# Fitting a helical binder to a bacterial SCP2 domain

This site on a bacterial SCP2 domain-containing protein poses a mixed chemical problem: a binder must cover methionines, branched side chains and aromatic rings while accommodating the charged residues among them. Here a 90-residue minibinder meets the site mainly with its first helix.

Target sequence: MTTKEIFNEMQKRMDGNPAKLAGIKAVYQFDISGADPGIYSVAIADGKGVVSEGTSASADITIAMASNDFADMVEGSLDSITAFMGGKLKVKGDMMLAMQLQSLIK

Starting binder: SKEEKNERRILLFLIMLLPLFLAIALFMAIEKGDKKKAKEALKNFKNSLKLMEDEVKEIPKNDPDYKKFKKNHKEDKKVYEALKKKLEAQ

The predicted pose of the binder on its target:
């Protein structure tokens, strides 16, 4: 799947599965680099999710990775937390955004 | 079918964002030395892994995706245990 196709499918799956989104409140920005690049934002709240193309001023966290690693993550070939610990998935932006994520857990 | 397999992978990815998010929050809280926030993030991380475990169990056992996502979940549990020990050592 291309990067754009992944995010298009993500929108469809969020629209069809509000119960699985229950208990999630977060805005993720994905900065995808490499052969199939793009910037996408995923906002999830109240059992509803919205994918938008481009940067988001309200992103809780910005995730940056190469498109091949991103596709591998979606396929299950690369674990997301392992990718973070190994440097393939990078957290971008202000560390204060990461601290705001801890507040949302409360 | 191929469409059903892609649909499942996308749903698993969406659910996986929660434990990823909480693992990052836990890591940051440990680095800052904020023990109260780290303990809360650790509890939430554990709960999110339980949710992911339940979704992995829904994958047909004969589907190659079962082994892939089960392996990923096992690796996440190892990270949980390692961060728990790091927090307890402080």
């Amino acid at each position: 799947m291309t990067t754009k196709e992944i995010f298009n499918e993500m929108q469809k799956r969020m629209d069809g599965n509000p119960a699985k989104l229950a208990g999630i409140k977060a805005v993720y920005q994905f900065d995808i680099s490499g052969a199939d690049p793009g910037i996408y934002s995923v906002a999830i709240a109240d059992g509803k999710g919205v994918v938008s193309e481009g940067t988001s001023a309200s992103a809780d966290i910005t995730i940056a990775m190469a498109s091949n690693d991103f596709a591998d993550m979606v396929e299950g070939s690369l674990d997301s937390i392992t990718a973070f610990m190994g440097g393939k998935l990078k957290v971008k932006g202000d560390m204060m955004l990461a601290m705001q994520l801890q507040s949302l857990i409360k | 079918s191929k469409e059903e397999k892609n649909e499942r992978r996308i749903l698993l990815f969406l659910i996986m964002l929660l434990p990823l998010f909480l693992a990052i929050a836990l890591f940051m809280a440990i680095e800052k030395g904020d023990k109260k926030k780290a303990k809360e993030a650790l509890k939430n991380f554990k709960n999110s892994l339980k949710l992911m475990e339940d979704e992995v169990k829904e994958i047909p056992k004969n589907d190659p995706d079962y082994k892939k996502f089960k392996k990923n979940h096992k690796e996440d549990k190892k990270v949980y245990e390692a961060l728990k020990k790091k927090l307890e050592a402080q």

All structures and outcomes below are computed predictions of the interface, not measurements. Each design makes replacements in the binder, starting from the best design so far, and is compared with it.

## R9Q and L18M

In helix 1, Arg9 rests against target Glu75, and Leu18 grazes target Ile24 and Tyr28. Do R9Q and L18M improve binding?

Result: Yes, predicted binding improves, and both are kept. Gln9 adds a hydrogen bond to the target's Glu75 backbone, while Met18 settles against target Ile24. Either could explain the gain.

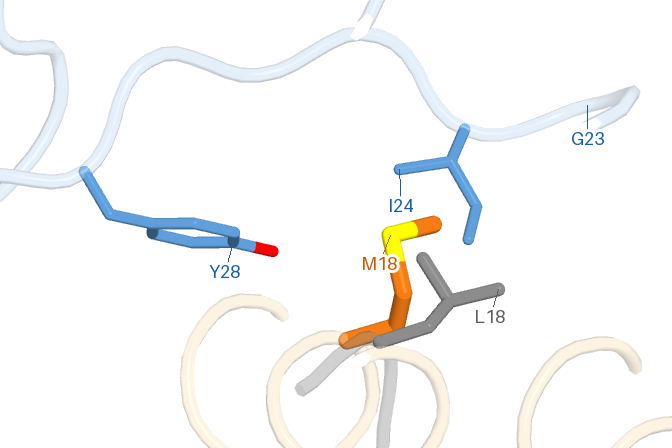
L18M near target Gly23, Ile24 and Tyr28, with the old side chain gray, the new one orange and target residues blue. Dashes in these pictures mark polar contacts in a single prediction; a bond that most other predictions lack is treated as absent in the text.

## L11T and A25L

Leu11 lies against target Asn17 and Lys20; Ala25, also in helix 1, has no lasting target contact. With L11T and A25L, does the binder gain or lose affinity?

Result: It loses predicted affinity, and the pair is dropped. Thr11 only brushes target Arg13 and Lys20, and Leu25 finds no partner. Reduced packing or added bulk might be responsible.

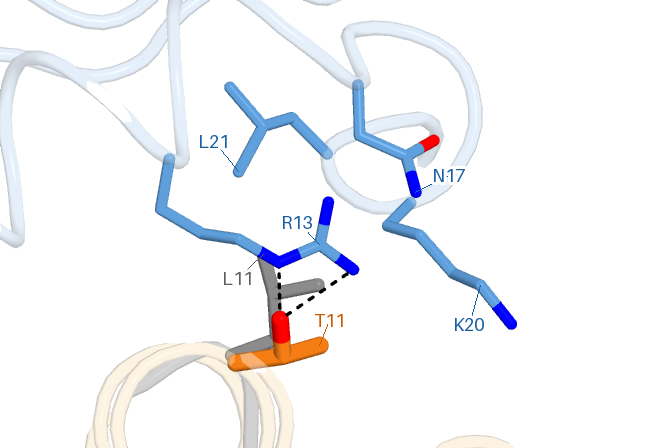
L11T near target Arg13, Asn17, Lys20 and Leu21.

## F21M and A25L

Phe21 in helix 1 contacts target Ile61, while Ala25 lacks a steady partner. Are F21M and A25L together enhancing, neutral or detrimental?

Result: Detrimental to modelled affinity, so neither is kept. Met21 skims target Asp60 and Ile61, and Leu25 again adds no contact. A25L is common to both setbacks, making it a suspect, though it is not tested alone.

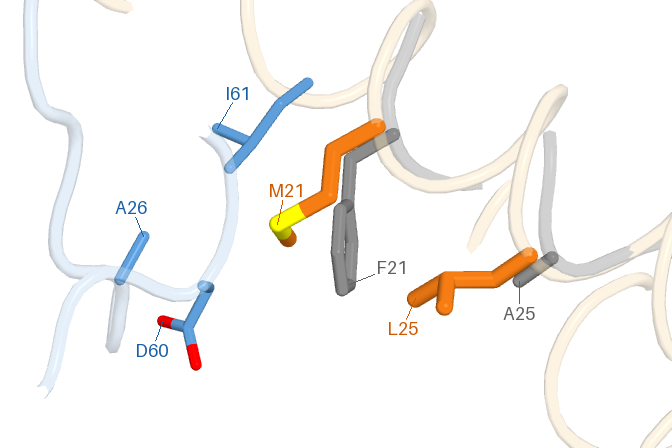
F21M and A25L with target Ala26, Asp60 and Ile61.

## P19A

Pro19, within helix 1, lightly touches target Ile81. Does P19A improve binding?

Result: Yes, computed binding improves, and Ala19 stays. Its own contact remains slight, but the binder shifts, bringing its Leu11 and Ile15 onto target Ile105 while giving up some packing against target Arg13 and Phe30. Alanine restores the backbone hydrogen-bond donor that proline lacks, which may let the helix sit better.

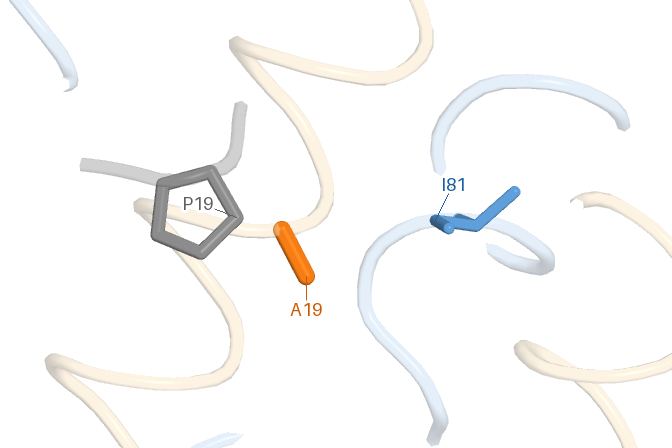
P19A beside target Ile81.

## E40K

Glu40 in helix 2 leans on target Met96. Does E40K gain or lose affinity?

Result: It loses affinity in the prediction, so Glu40 remains. Lys40 makes no stable target contact, suggesting that the lost packing matters.

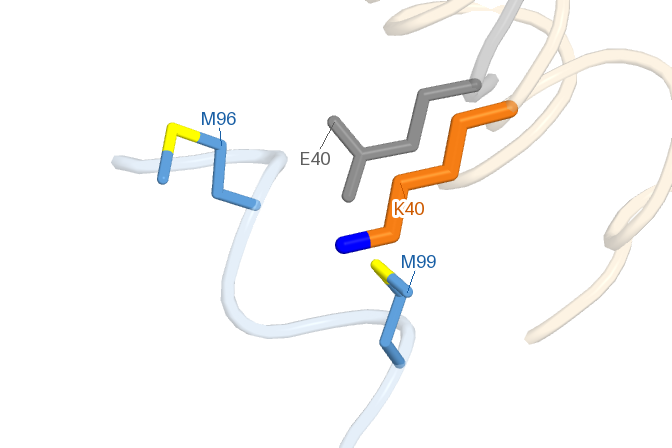
E40K near target Met96 and Met99.

## M16L and L17S

In helix 1, Met16 contacts target Asp79 and Ser80, with a backbone hydrogen bond to the latter, and Leu17 meets target Phe30. How would you classify M16L with L17S?

Result: Strongly detrimental to predicted affinity, and both are discarded. The binder moves, Leu16 retains only the hydrogen bond, and Ser17 scarcely reaches target Tyr28 and Ser80. Small, polar serine probably covers this oily surface poorly, although M16L may contribute.

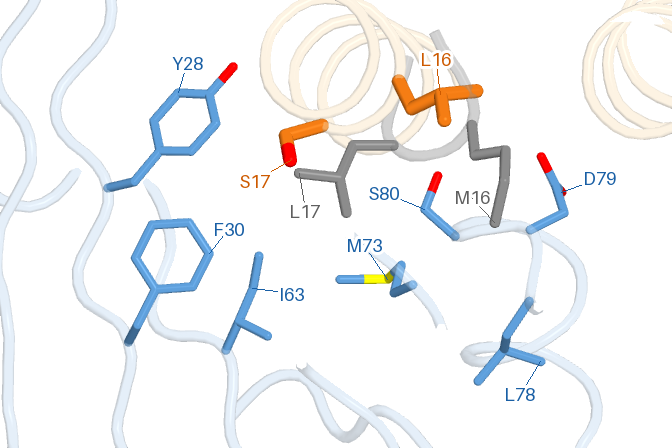
M16L and L17S among target Tyr28, Phe30, Asp79 and Ser80.

## N6R and F13I

Along helix 1, Asn6 touches target Met1 and Glu9, and Phe13 nestles among target Met10, Phe70, Met73 and Val74. Do N6R and F13I improve binding?

Result: No, modelled binding declines sharply, and neither is retained. In a shifted pose, Arg6 grazes target Glu9 and Arg13, and Ile13 holds only target Met73. Isoleucine may underfill the ring's space, but the two effects cannot be separated.

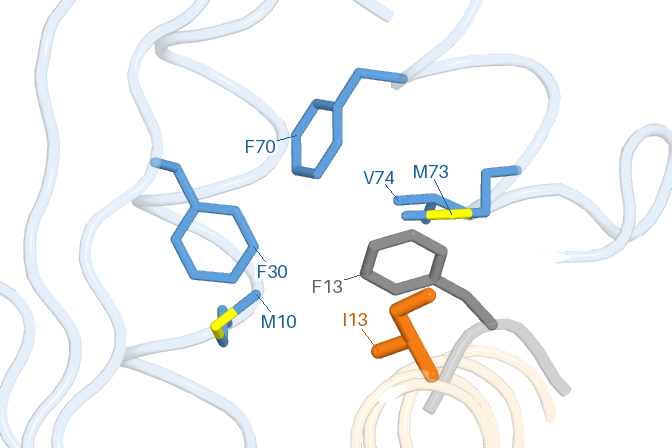
F13I among target Met10, Phe70, Met73 and Val74.

## D76S and V79M

In helix 3, Asp76 and Val79 both contact target Ile81, with Asp76 near the like-charged target Asp79. Do D76S and V79M gain or lose affinity?

Result: The design loses much predicted affinity and is set aside. Ser76 hardly touches the target, while Met79 reaches target Ile81 and Met85. Contacts elsewhere with target Met95, Met96 and Met99 disappear, perhaps outweighing any relief of charge repulsion.

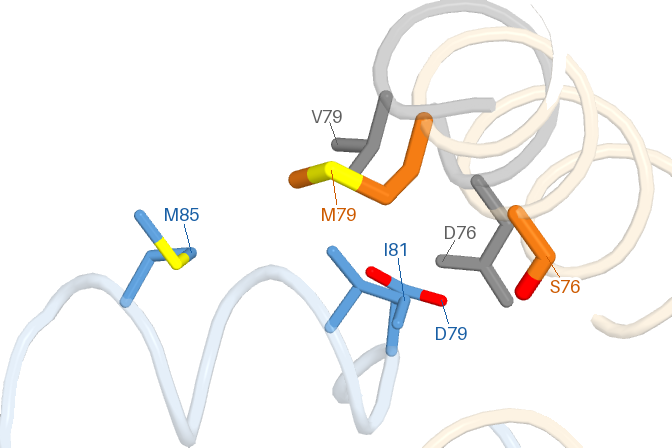
D76S and V79M near target Asp79, Ile81 and Met85.

## D54K

Asp54 in helix 2 has no persistent target contact. Is D54K enhancing, neutral or detrimental?

Result: Neutral in the prediction, and not adopted. Lys54 also lacks a partner, which may explain the tolerance, although binder Lys68 loses a salt bridge to target Glu75.

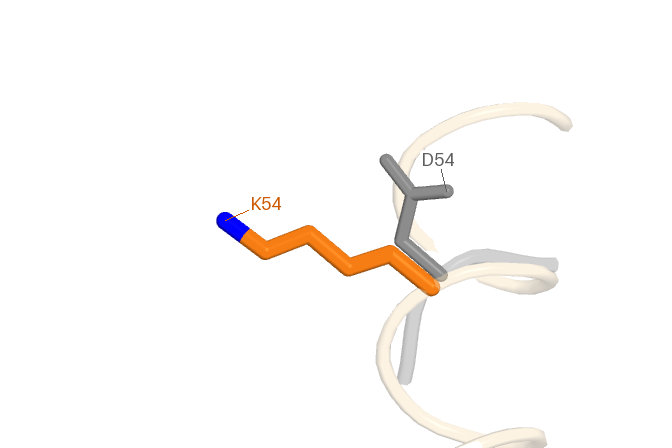
D54K, with no target residue close enough to draw.

## L11T and F21M

Leu11 now contacts target Arg13 and Ile105, and Phe21 sits among target Ile61, Ile63, Val91, Met95, Ala98 and Leu101. Do L11T and F21M improve binding?

Result: Yes, predicted binding improves, and both carry forward. Thr11 hydrogen-bonds to target Arg13, while Met21 keeps target Ile61, Met95 and Ala98. The new polar contact may offset reduced packing. Each replacement fared worse alongside A25L and before P19A, so context appears to matter.

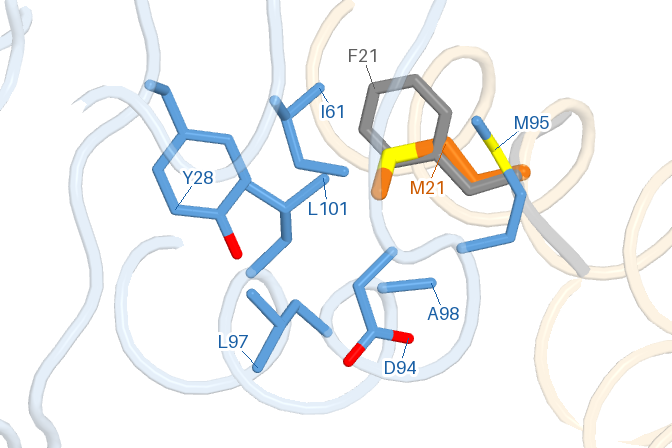
F21M among target Ile61, Met95, Ala98 and Leu101.

## L20Q and L51G

Leu20 in helix 1 fits against target Ser80, Ile81, Phe84 and Leu89; Leu51 in helix 2 brushes target Gln102. Do L20Q and L51G gain or lose affinity?

Result: Expected affinity falls steeply, and both are dropped. No reliable pose emerges, so contacts cannot explain why. Glutamine might bury a polar group, or glycine might loosen helix 2.

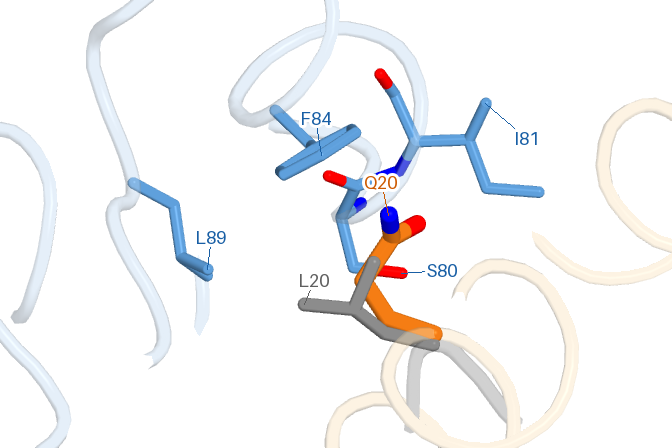
L20Q with target Ser80, Ile81, Phe84 and Leu89.

## I30L

Ile30, late in helix 1, has no steady target partner. How would you classify I30L?

Result: Neutral for computed affinity, so Ile30 stays. Leucine is chemically similar and likewise makes no lasting contact.

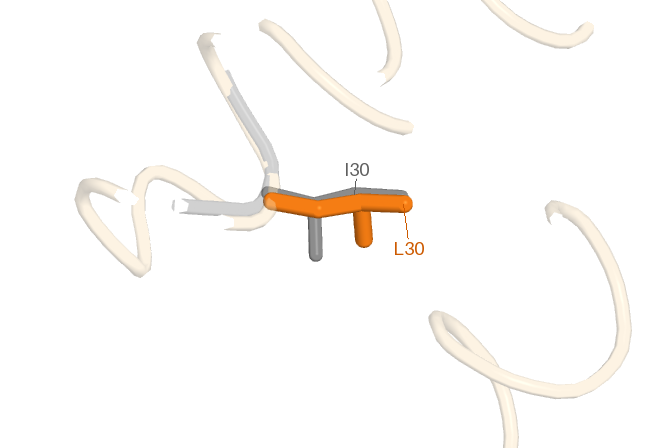
I30L, with no target residue near enough to show.

## N6V and M21E

Asn6 touches target Met1, and Met21 lies against target Ile61, Met95 and Ala98. Do N6V and M21E improve binding?

Result: No, predicted binding declines, and neither is kept. Val6 meets target Glu9, while Glu21 hydrogen-bonds to target Tyr28 but approaches the negative target Asp60. Repulsion may contribute, as may a shift that pulls binder Leu14 and Ile15 off target Ile105.

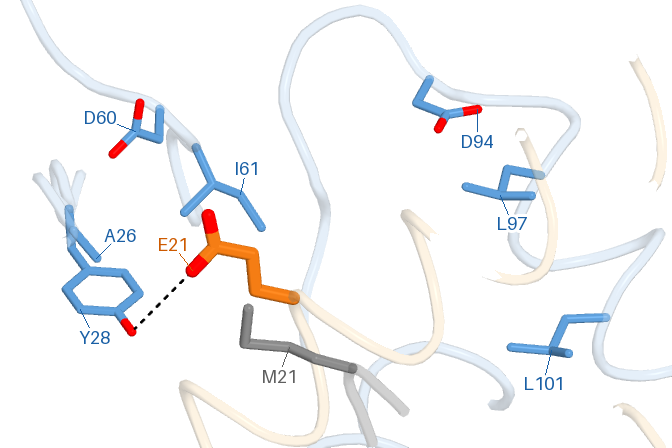
M21E near target Tyr28, Asp60 and Ile61.

## E7R

Glu7 in helix 1 sits near the like-charged target Glu9 and forms a salt bridge and backbone hydrogen bond with target Arg13. Does E7R gain or lose affinity?

Result: Neither; modelled affinity is conserved, and Glu7 remains. Arg7 preserves the backbone bond. Losing the salt bridge and relieving the repulsion may roughly cancel.

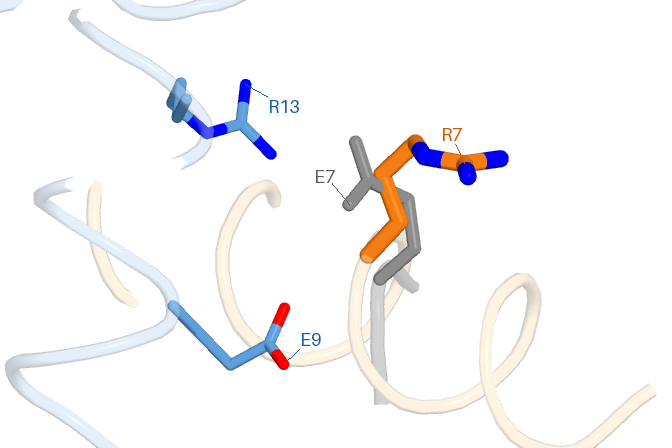
E7R beside target Glu9 and Arg13.

## L20W and A25F

Leu20 contacts target Ser80, Ile81, Phe84 and Leu89, while Ala25 now skims target Met95 and Met96. Are L20W and A25F enhancing, neutral or detrimental?

Result: Strongly detrimental in the prediction, and both are discarded. The binder cannot be placed with confidence, so crowding by either large ring is only a plausible explanation.

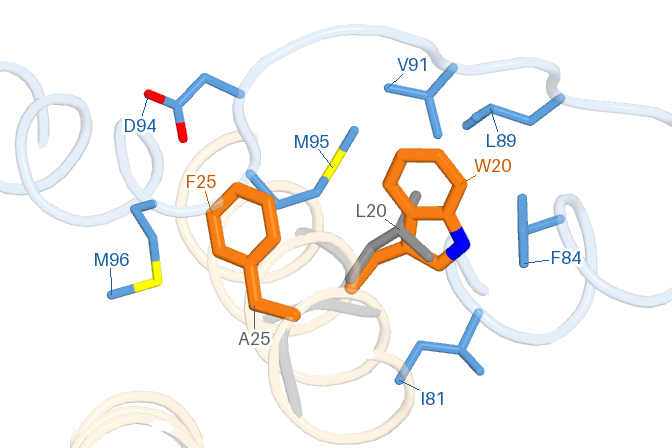
L20W and A25F laid onto the earlier design's pose, near target Ile81, Phe84, Met95 and Met96.

## F13W and D76W

Phe13 sits among target Met10, Phe70, Met73 and Val74; Asp76 touches target Ile81 near target Asp79. Do F13W and D76W improve binding?

Result: No, computed binding declines greatly, and the pair is rejected. Trp13 adds target Phe30, and Trp76 hydrogen-bonds to target Ser80. However, binder Glu7 loses its salt bridge, and binder Met16 and Leu20 lose target Met73 and Ile81, respectively. Extra bulk may disturb the surrounding fit.

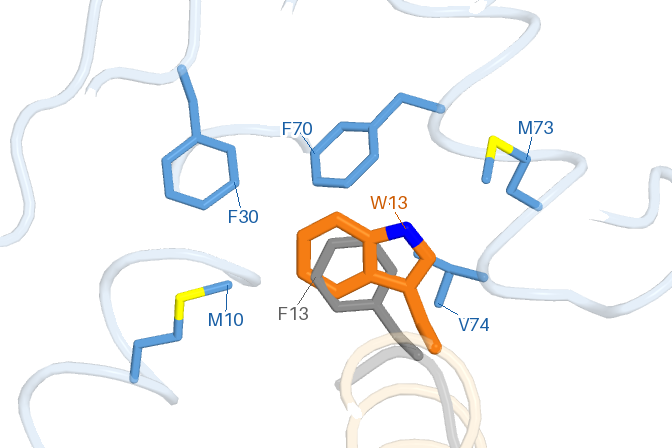
F13W among target Met10, Phe30, Phe70, Met73 and Val74.

## What this target wants

The best design overall carries R9Q, L11T, L18M, P19A and F21M, and is predicted to bind far better than the start.

Final binder: SKEEKNERQITLFLIMLMALMLAIALFMAIEKGDKKKAKEALKNFKNSLKLMEDEVKEIPKNDPDYKKFKKNHKEDKKVYEALKKKLEAQ

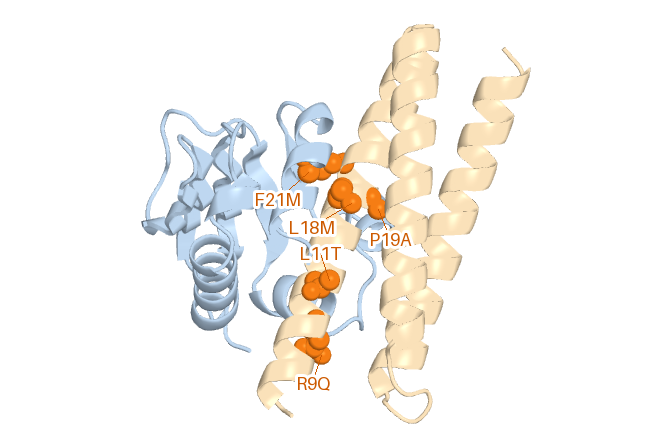
The final complex, with the target pale blue, the binder pale orange and side chains that differ from the start as orange spheres.

The predictions favor a first helix with alanine rather than proline at position 19 and a well-fitted hydrophobic surface: aromatic Phe13, aliphatic Leu17 and Leu20, and flexible methionines at 16, 18 and 21. Around these, they favor polar Gln9 and Thr11, the latter facing target Arg13, along with Glu40 against target Met96, and Asp76 and Val79 against target Ile81. Binder positions 7, 30 and 54 tolerate the replacements tried.

The predictions discourage lysine at 40 and, less certainly because these replacements come in pairs, resizing Phe13, polar side chains at 17, 20 or 21, and extra bulk at 20 or 25. They favor preserving the fit of the whole interface over adding contacts at one spot.